An isoleucine lodged between the two active-site cysteines, just ahead of a proline, was the most distinctive residue of this site. It belonged to the target, a thioredoxin from Eubacteriales.

Target sequence: MAERLNKDSFQEKVLNASGLAIADFYSDSCIPCKKLSPILADLDEKYPDVYIGKVNIVYEQELIEEYSVMSSPVLIFFKNGEEVDRITGAVSKHKIEEAIEKNK

The starting design was a helical minibinder of 73 residues: MSLFELMIIFDKFYKKIMKKIEKLSKDEKKLILRIMKKNEEFLISMAETEKEKERVKFFIDNKKDLFELLKKQ

Folding the sequences together gives this model.
């Protein structure tokens, strides 16, 4: 299960990651977000070099503002501390795998 | 209590509703819909800045799938 991040652990685990990192912006009462959770768990196992963490949009106001998160779910892809891609909505595992392979 | 603290409280309540939605009676669903509507009205009334209004809109939009599931009988 993906680790829940706050601003400090987001900096350490996502922005300071040595490779590709993905942040899943979600809320606990978001129905489409529930579809992504098992997909991301599978991908975390398939891609051990890719860090996947999650950010609760109801709690993490500063992160939501900084990255202009205006919907959920949103997957934001980071490399070397910078956003390199994002996916809005609950998309297929294949779509996420394509984004991982593109940005690895 | 701030606007954002209320959002957290409401989100926790909605999470509990989602976990038991299959077991809710028709009357319980009607009550919860009324509570959700009241919660939305309250958040709207508390938002003062344009930033706060945008966050309230985002929060409300984020719950519309749950709202629609509760409307189904």

All structures and outcomes here came from computation, with no affinity measured. Mutated residues are always the binder's, and the partners they touched are the target's.

## Mutant 1

Three mutations came together in helix 3: arginine 55 to isoleucine, lysine 63 to isoleucine and leucine 66 to asparagine. Arg55 had hydrogen-bonded to the target's Gln61 and Ile57 backbone, and Lys63 to Ser27 and Ser29, while Leu66 grazed Ile31.

When assessed, the binder was predicted to fall far short of the starting design, which remained the running best. No reliable pose emerged. Removing two hydrogen-bonding side chains was a plausible cause, though no single mutation could be blamed.

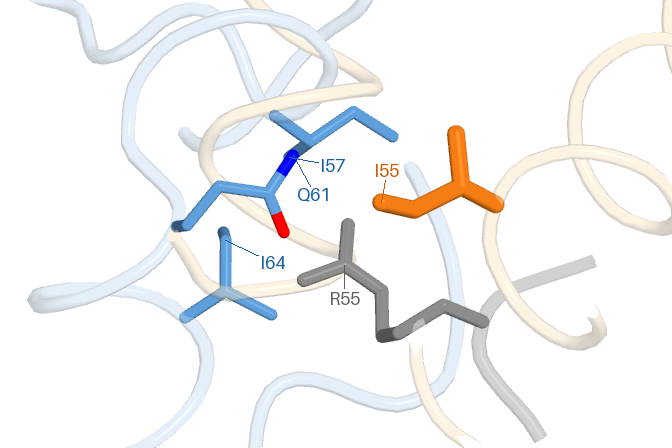
Arginine 55 to isoleucine, laid onto the earlier pose, with the old side chain gray, the new one orange and target Ile57, Gln61 and Ile64 blue. The close-ups each come from a single predicted structure, whose polar contacts are dashed; the text counts only contacts that most of the models share.

## Mutant 2

Methionine 18 to isoleucine changed a helix 1 residue that lay against the target's Ser29, Ile31 and Lys34.

In this variant the predicted interaction was strengthened, making it the running best. Ile18 kept Ser29 and Ile31 but not Lys34, and binder Lys63 lost its bond to Ser27. A stiffer, branched side chain may have covered Ile31 with less freedom to lose than methionine.

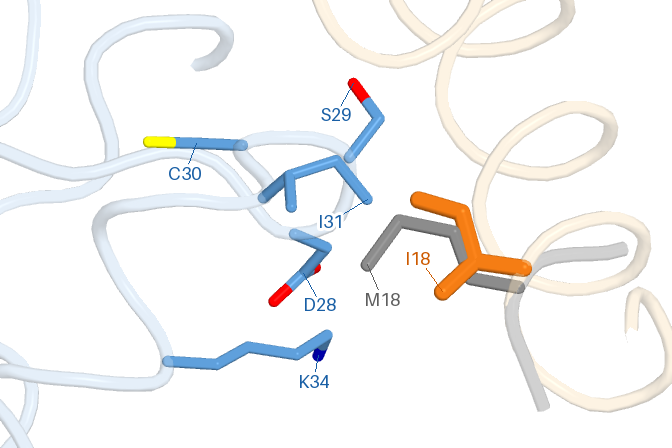
Methionine 18 to isoleucine, near target Ser29, Ile31 and Lys34.

## Mutant 3

Next came isoleucine 8 to phenylalanine, tyrosine 14 to leucine and glutamate 54 to tryptophan. Ile8 had rested on the target's Val58 and Tyr59, while Tyr14 brushed Ser29 and Glu54 brushed Met70.

Honestly, this mutant looked like a step backward in the predictions. Leu14 met Ser29 and Trp54 met Ile64, but Phe8 lost Val58, and binder Asn62 lost its bond to Ser27. The added bulk may have shifted how the helices sat.

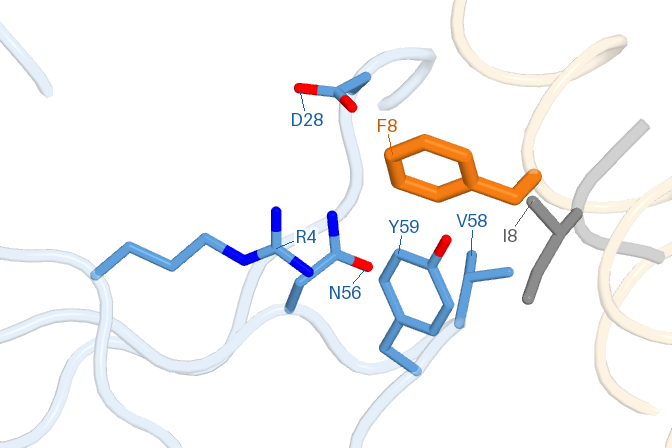
Isoleucine 8 to phenylalanine, near target Val58 and Tyr59.

## Mutant 4

Phenylalanine 58 to leucine replaced a helix 3 ring spanning the target's largely hydrophobic patch of Ile57, Ile64, Val69, Met70 and Ser71.

This was a gain for predicted binding and was carried forward. Leu58 touched only Ile57, Met70 and Ser71, while binder Lys63 recovered its bond to Ser27. The smaller side chain perhaps let the helix settle more comfortably.

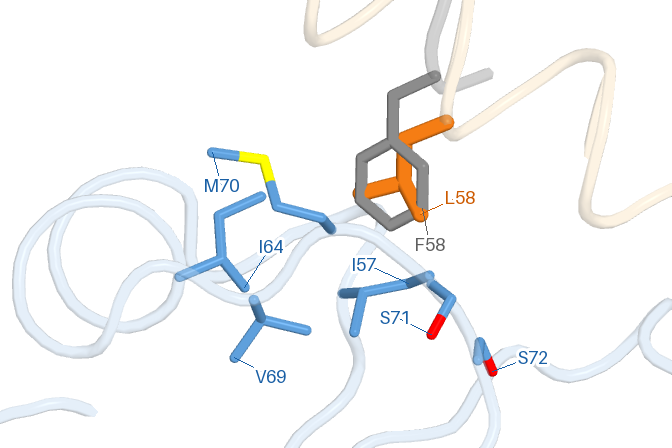
Phenylalanine 58 to leucine, near target Ile57, Ile64, Met70 and Ser71.

## Mutant 5

Methionine 1 to proline altered the binder's first residue, which had no lasting contact with the target.

The thing to know is that it left the predicted interaction about the same, and it was not kept. Pro1 found no steady partner either, which probably explained the indifference.

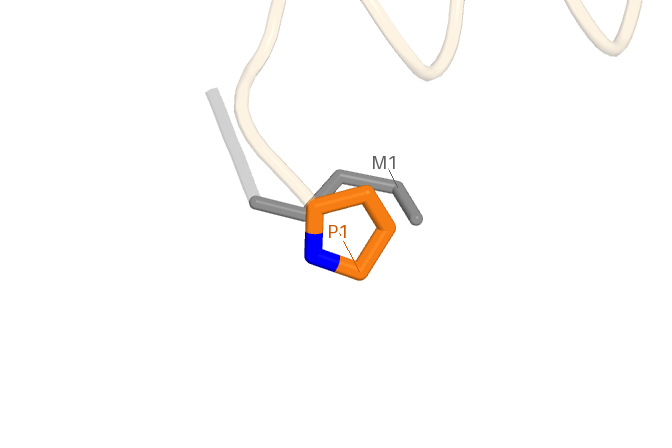
Methionine 1 to proline, with no target residue near enough to draw.

## Mutant 6

Lysine 15 to arginine exchanged positive side chains in helix 1, where Lys15 formed a salt bridge with the target's Asp28.

On assessment, the modelled binder underperformed the running best. Arg15 made the same bridge and packing, so the contacts did not explain the loss.

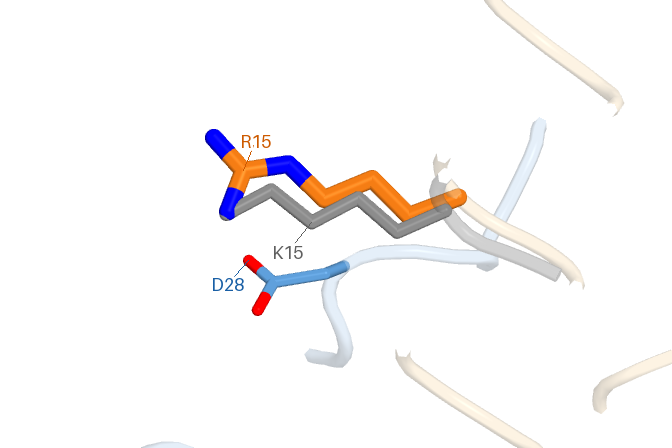
Lysine 15 to arginine, beside target Asp28.

## Mutant 7

Helix 1 took aspartate 11 to leucine, lysine 12 to tyrosine and lysine 15 to asparagine. Asp11 had hydrogen-bonded to the target's Ser29 and touched Val58, close to the like charge of Asp28. Lys12 had skimmed Tyr59, and Lys15 had bridged to Asp28.

In this variant the computed interaction was greatly weakened, with no dependable pose. Giving up both a hydrogen bond and a salt bridge to one loop probably contributed.

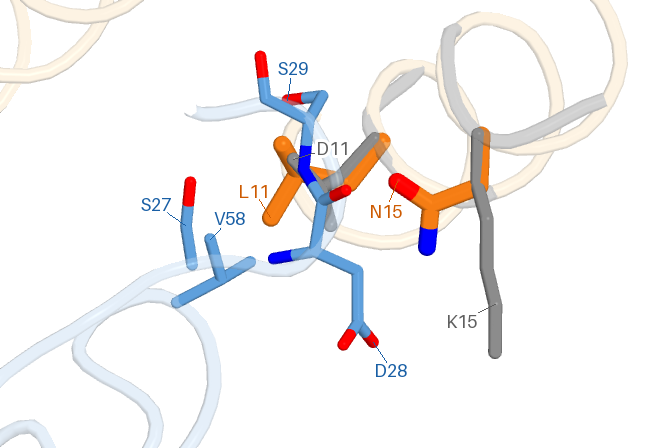
Aspartate 11 to leucine and lysine 15 to asparagine, laid onto the earlier pose near target Asp28, Ser29 and Val58.

## Mutant 8

Aspartate 11 to isoleucine, on its own, removed both the like charge near the target's Asp28 and the group that bonded to Ser29.

Frankly, the prediction looked like a long step backward. The binder could not be placed with confidence, suggesting that the polar contact was worth more than any relief from repulsion.

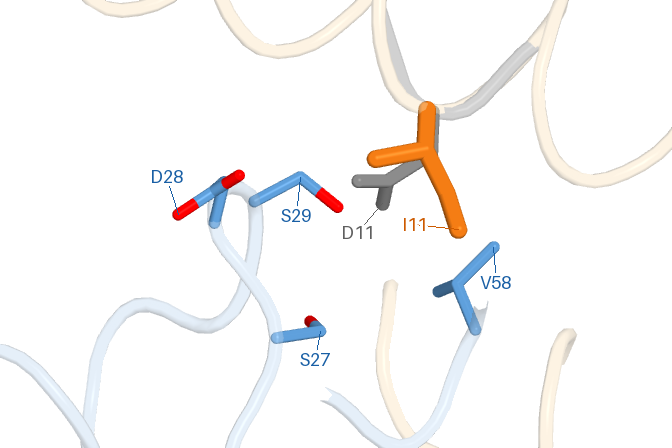
Aspartate 11 to isoleucine, laid onto the earlier pose near target Asp28, Ser29 and Val58.

## Mutant 9

Isoleucine 18 to arginine changed a residue that, in the running best, touched the target's Ser29, Ile31 and Lys34.

It was a heavy loss for predicted binding, and no convincing pose remained. Unlike methionine or isoleucine, arginine would have brought a positive charge beside hydrophobic Ile31 and positive Lys34, a likely mismatch with both.

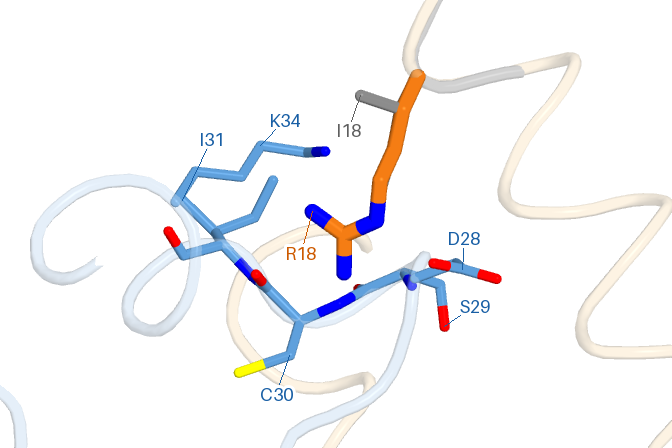
Isoleucine 18 to arginine, laid onto the earlier pose near target Ser29, Ile31 and Lys34.

## Mutant 10

This mutant combined glutamate 54 to serine, lysine 63 to methionine and leucine 66 to valine. Glu54 had no steady partner, Lys63 had bonded to the target's Ser27 and Ser29, and Leu66 had lightly touched Ser29 and Ile31.

The point to note is that these mutations sharply weakened the modelled interaction. Ser54 stayed clear of the target, Val66 met Ile31, and Met63 lay on Ser29 without hydrogen bonds. Binder Asn62 also lost Ser27. Leaving those serines short of partners was a likely cost, though it was not isolated.

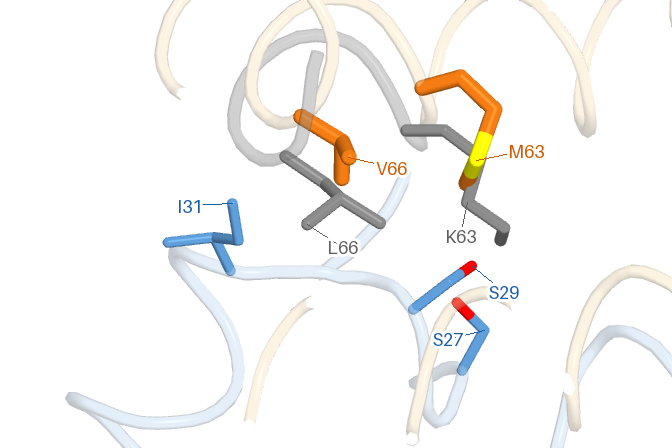
Lysine 63 to methionine and leucine 66 to valine, near target Ser27, Ser29 and Ile31.

## Mutant 11

Arginine 55 to threonine shortened a side chain that bonded to the target's Gln61 and lay along Ile64 and Glu65.

Once assessed, the binder was predicted to underperform the running best. Thr55 kept the hydrogen bond but lost the packing, so arginine's reach, and perhaps its charge near acidic Glu65, seemed to matter.

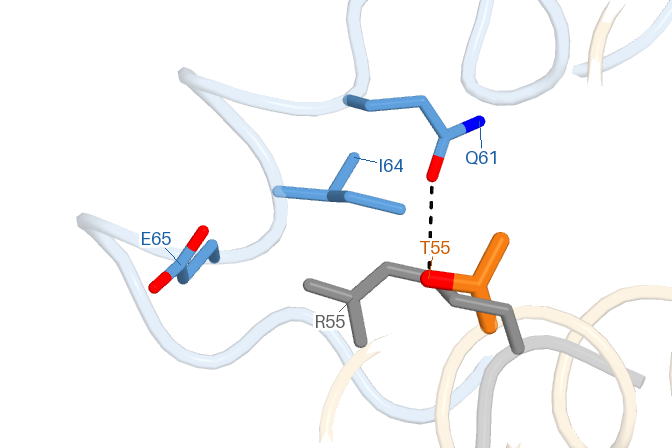
Arginine 55 to threonine, near target Gln61, Ile64 and Glu65.

## Mutant 12

Arginine 55 to isoleucine now came alone, at the same contacts with the target's Gln61, Ile64 and Glu65.

In this variant the predicted interaction was severely weakened. Ile55 merely grazed Glu65. Unlike threonine, it could not hydrogen-bond to Gln61, which plausibly explained the steeper fall.

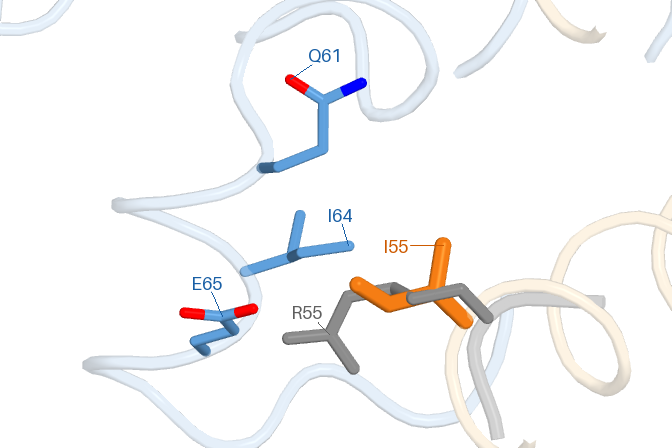
Arginine 55 to isoleucine, near target Gln61, Ile64 and Glu65.

## Mutant 13

Aspartate 11 to leucine was also tried singly, replacing the carboxylate that bonded to the target's Ser29 beside Asp28 and Val58.

Honestly, the modelled mutant looked like a major step backward. As with isoleucine, no trustworthy pose appeared. A hydrophobic side chain near Val58 apparently could not stand in for the polar contact.

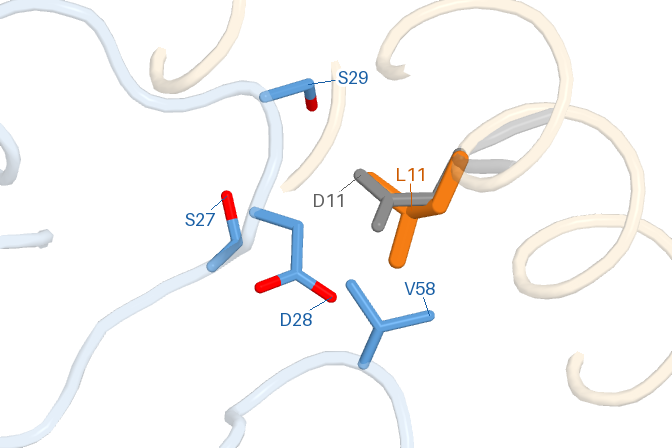
Aspartate 11 to leucine, laid onto the earlier pose near target Asp28, Ser29 and Val58.

## Mutant 14

Aspartate 11 to glutamate came with aspartate 61 to asparagine and asparagine 62 to serine. Asp11 had bonded to the target's Ser29, and Asn62 to Ser27 and Ser72, while Asp61 had no steady partner.

The set was a gain for predicted binding, and all three were kept. Glu11 retained the Ser29 bond and added bonds to the backbone of Asp28 and Ser29. Asn61 remained unpartnered, Ser62 made only glancing contacts, and binder Phe4 gained Tyr59. Glutamate's longer reach may have outweighed the lost Asn62 bonds, but the credit belonged to the set.

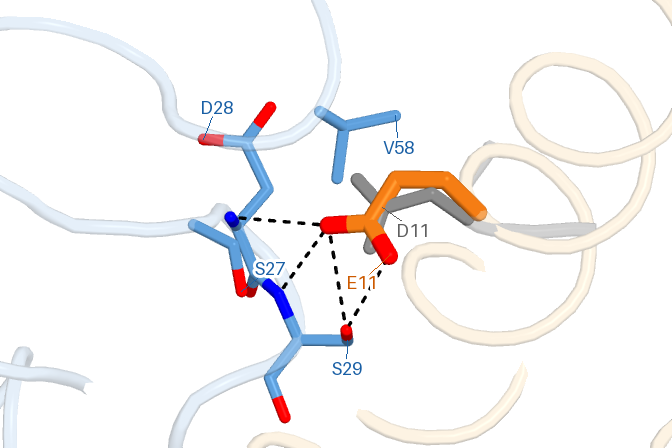
Aspartate 11 to glutamate, near target Ser27, Asp28, Ser29 and Val58.

## Mutant 15

Glutamate 11 to glutamine kept the length but removed the charge of the side chain bonded to the target's Asp28 and Ser29.

The thing to know is that it drastically weakened the predicted interaction, leaving no credible pose. A carboxylate accepts hydrogen bonds through both oxygens, whereas an amide has only one, and this loop seemed to need the charged acceptor.

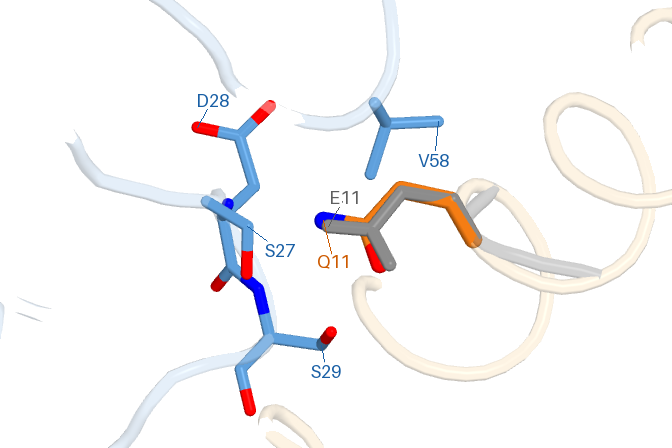
Glutamate 11 to glutamine, laid onto the earlier pose near target Asp28, Ser29 and Val58.

## Mutant 16

Leucine 58 to proline changed the residue seated on the target's Ile57, Ile64, Met70 and Ser71.

In the computed assessment, the binder fell far below the running best and could not be reliably positioned. Proline lacks a backbone amide hydrogen, so it probably disturbed helix 3 as well as uncovering the patch.

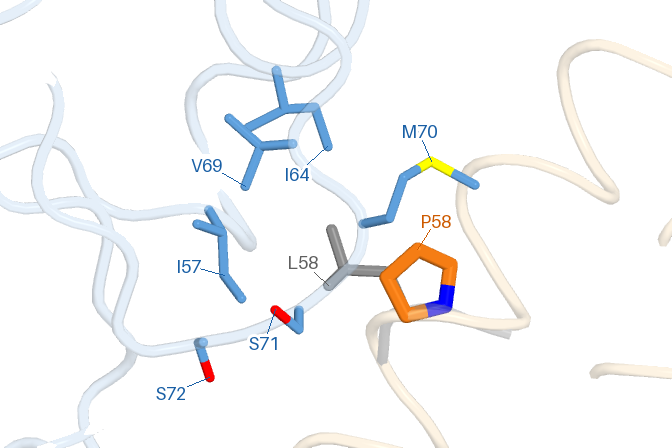
Leucine 58 to proline, laid onto the earlier pose near target Ile57, Ile64, Met70 and Ser71.

## Mutant 17

Tyrosine 14 to lysine joined lysine 15 to phenylalanine and lysine 63 to tyrosine. Tyr14 had brushed the target's Ser29, Lys15 had bridged to Asp28, and Lys63 had bonded to Ser29.

In this variant the predicted interaction was much weakened, and the pose was uncertain. Two aromatic rings in place of lysines may have suited this polar loop poorly, though the three effects could not be separated.

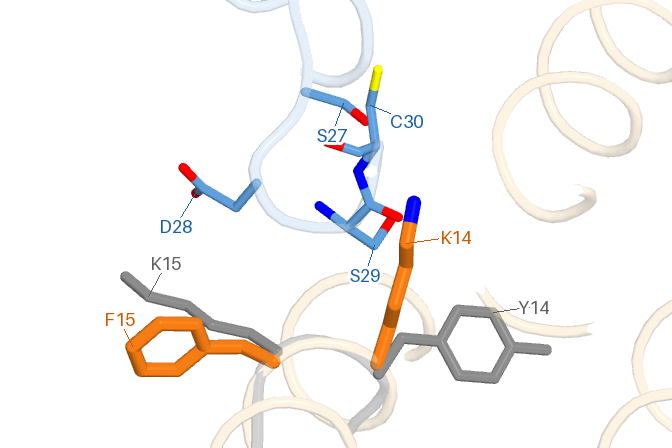
Lysine 15 to phenylalanine and tyrosine 14 to lysine, laid onto the earlier pose near target Asp28 and Ser29.

## Mutant 18

Threonine 49 to serine, in a loop, accompanied glutamate 54 to aspartate and aspartate 65 to glutamate in helix 3. Only Asp65 had steady contacts, with the target's Ile31 and Pro32.

Honestly, this mutant looked like an improvement in the predictions, and it became the running best. Binder Glu65 kept both contacts, Asp54 settled against Met70, and Ser49 still had no partner. The added packing may have helped, but no mutation was tested alone.

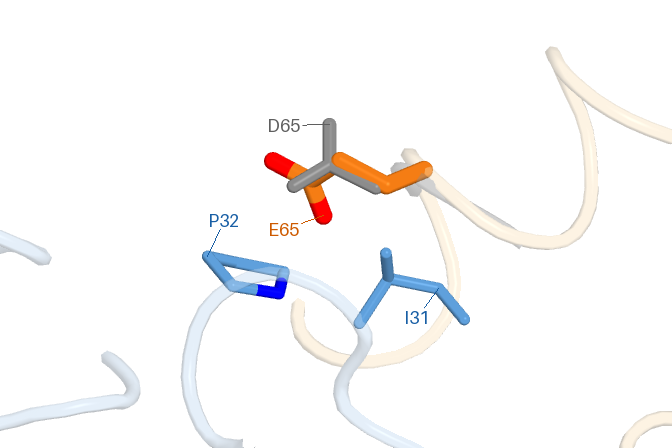
Aspartate 65 to glutamate, near target Ile31 and Pro32.

## What the predictions favored

The overall best was mutant 18: MSLFELMIIFEKFYKKIIKKIEKLSKDEKKLILRIMKKNEEFLISMAESEKEKDRVKLFINSKKELFELLKKQ

It carried Glu11, Ile18, Ser49, Asp54, Leu58, Asn61, Ser62 and Glu65, and was predicted to be far better than the start, with a confidently modelled interface.

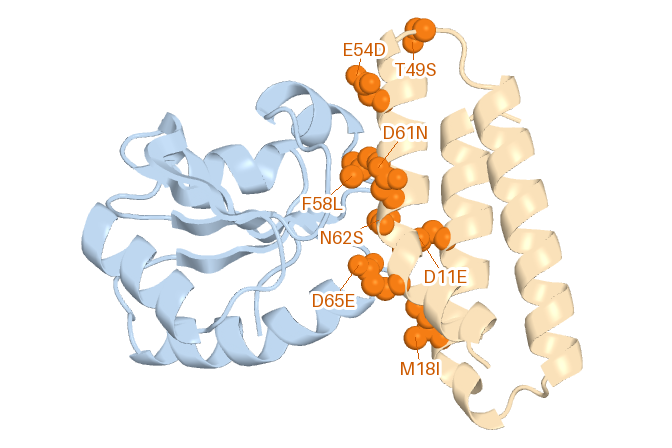
The final complex, with the target pale blue, the binder pale orange and side chains that differ from the start as orange spheres.

The predictions favored polar partners for the target's loop from Ser27 to Ser29. The clearest need was a carboxylate at binder position 11, despite the target's nearby Asp28. Lysine was preferred to arginine at position 15, and Lys63 appeared useful, although it was only ever changed alongside other residues. At position 55, arginine was favored, finally bonding to the target's Gln61 and forming a salt bridge with the target's Glu65.

Hydrophobic surfaces favored medium-sized aliphatic side chains: binder Ile18 against target Ile31, and binder Leu58 against target Ile57 and Met70. Binder Phe4, Ile8 and Phe59 covered the target's Val58 and Tyr59, though none was tested singly. The predictions argued against uncharged residues at binder position 11, arginine at 18, short or nonpolar side chains at 55, and proline at 58.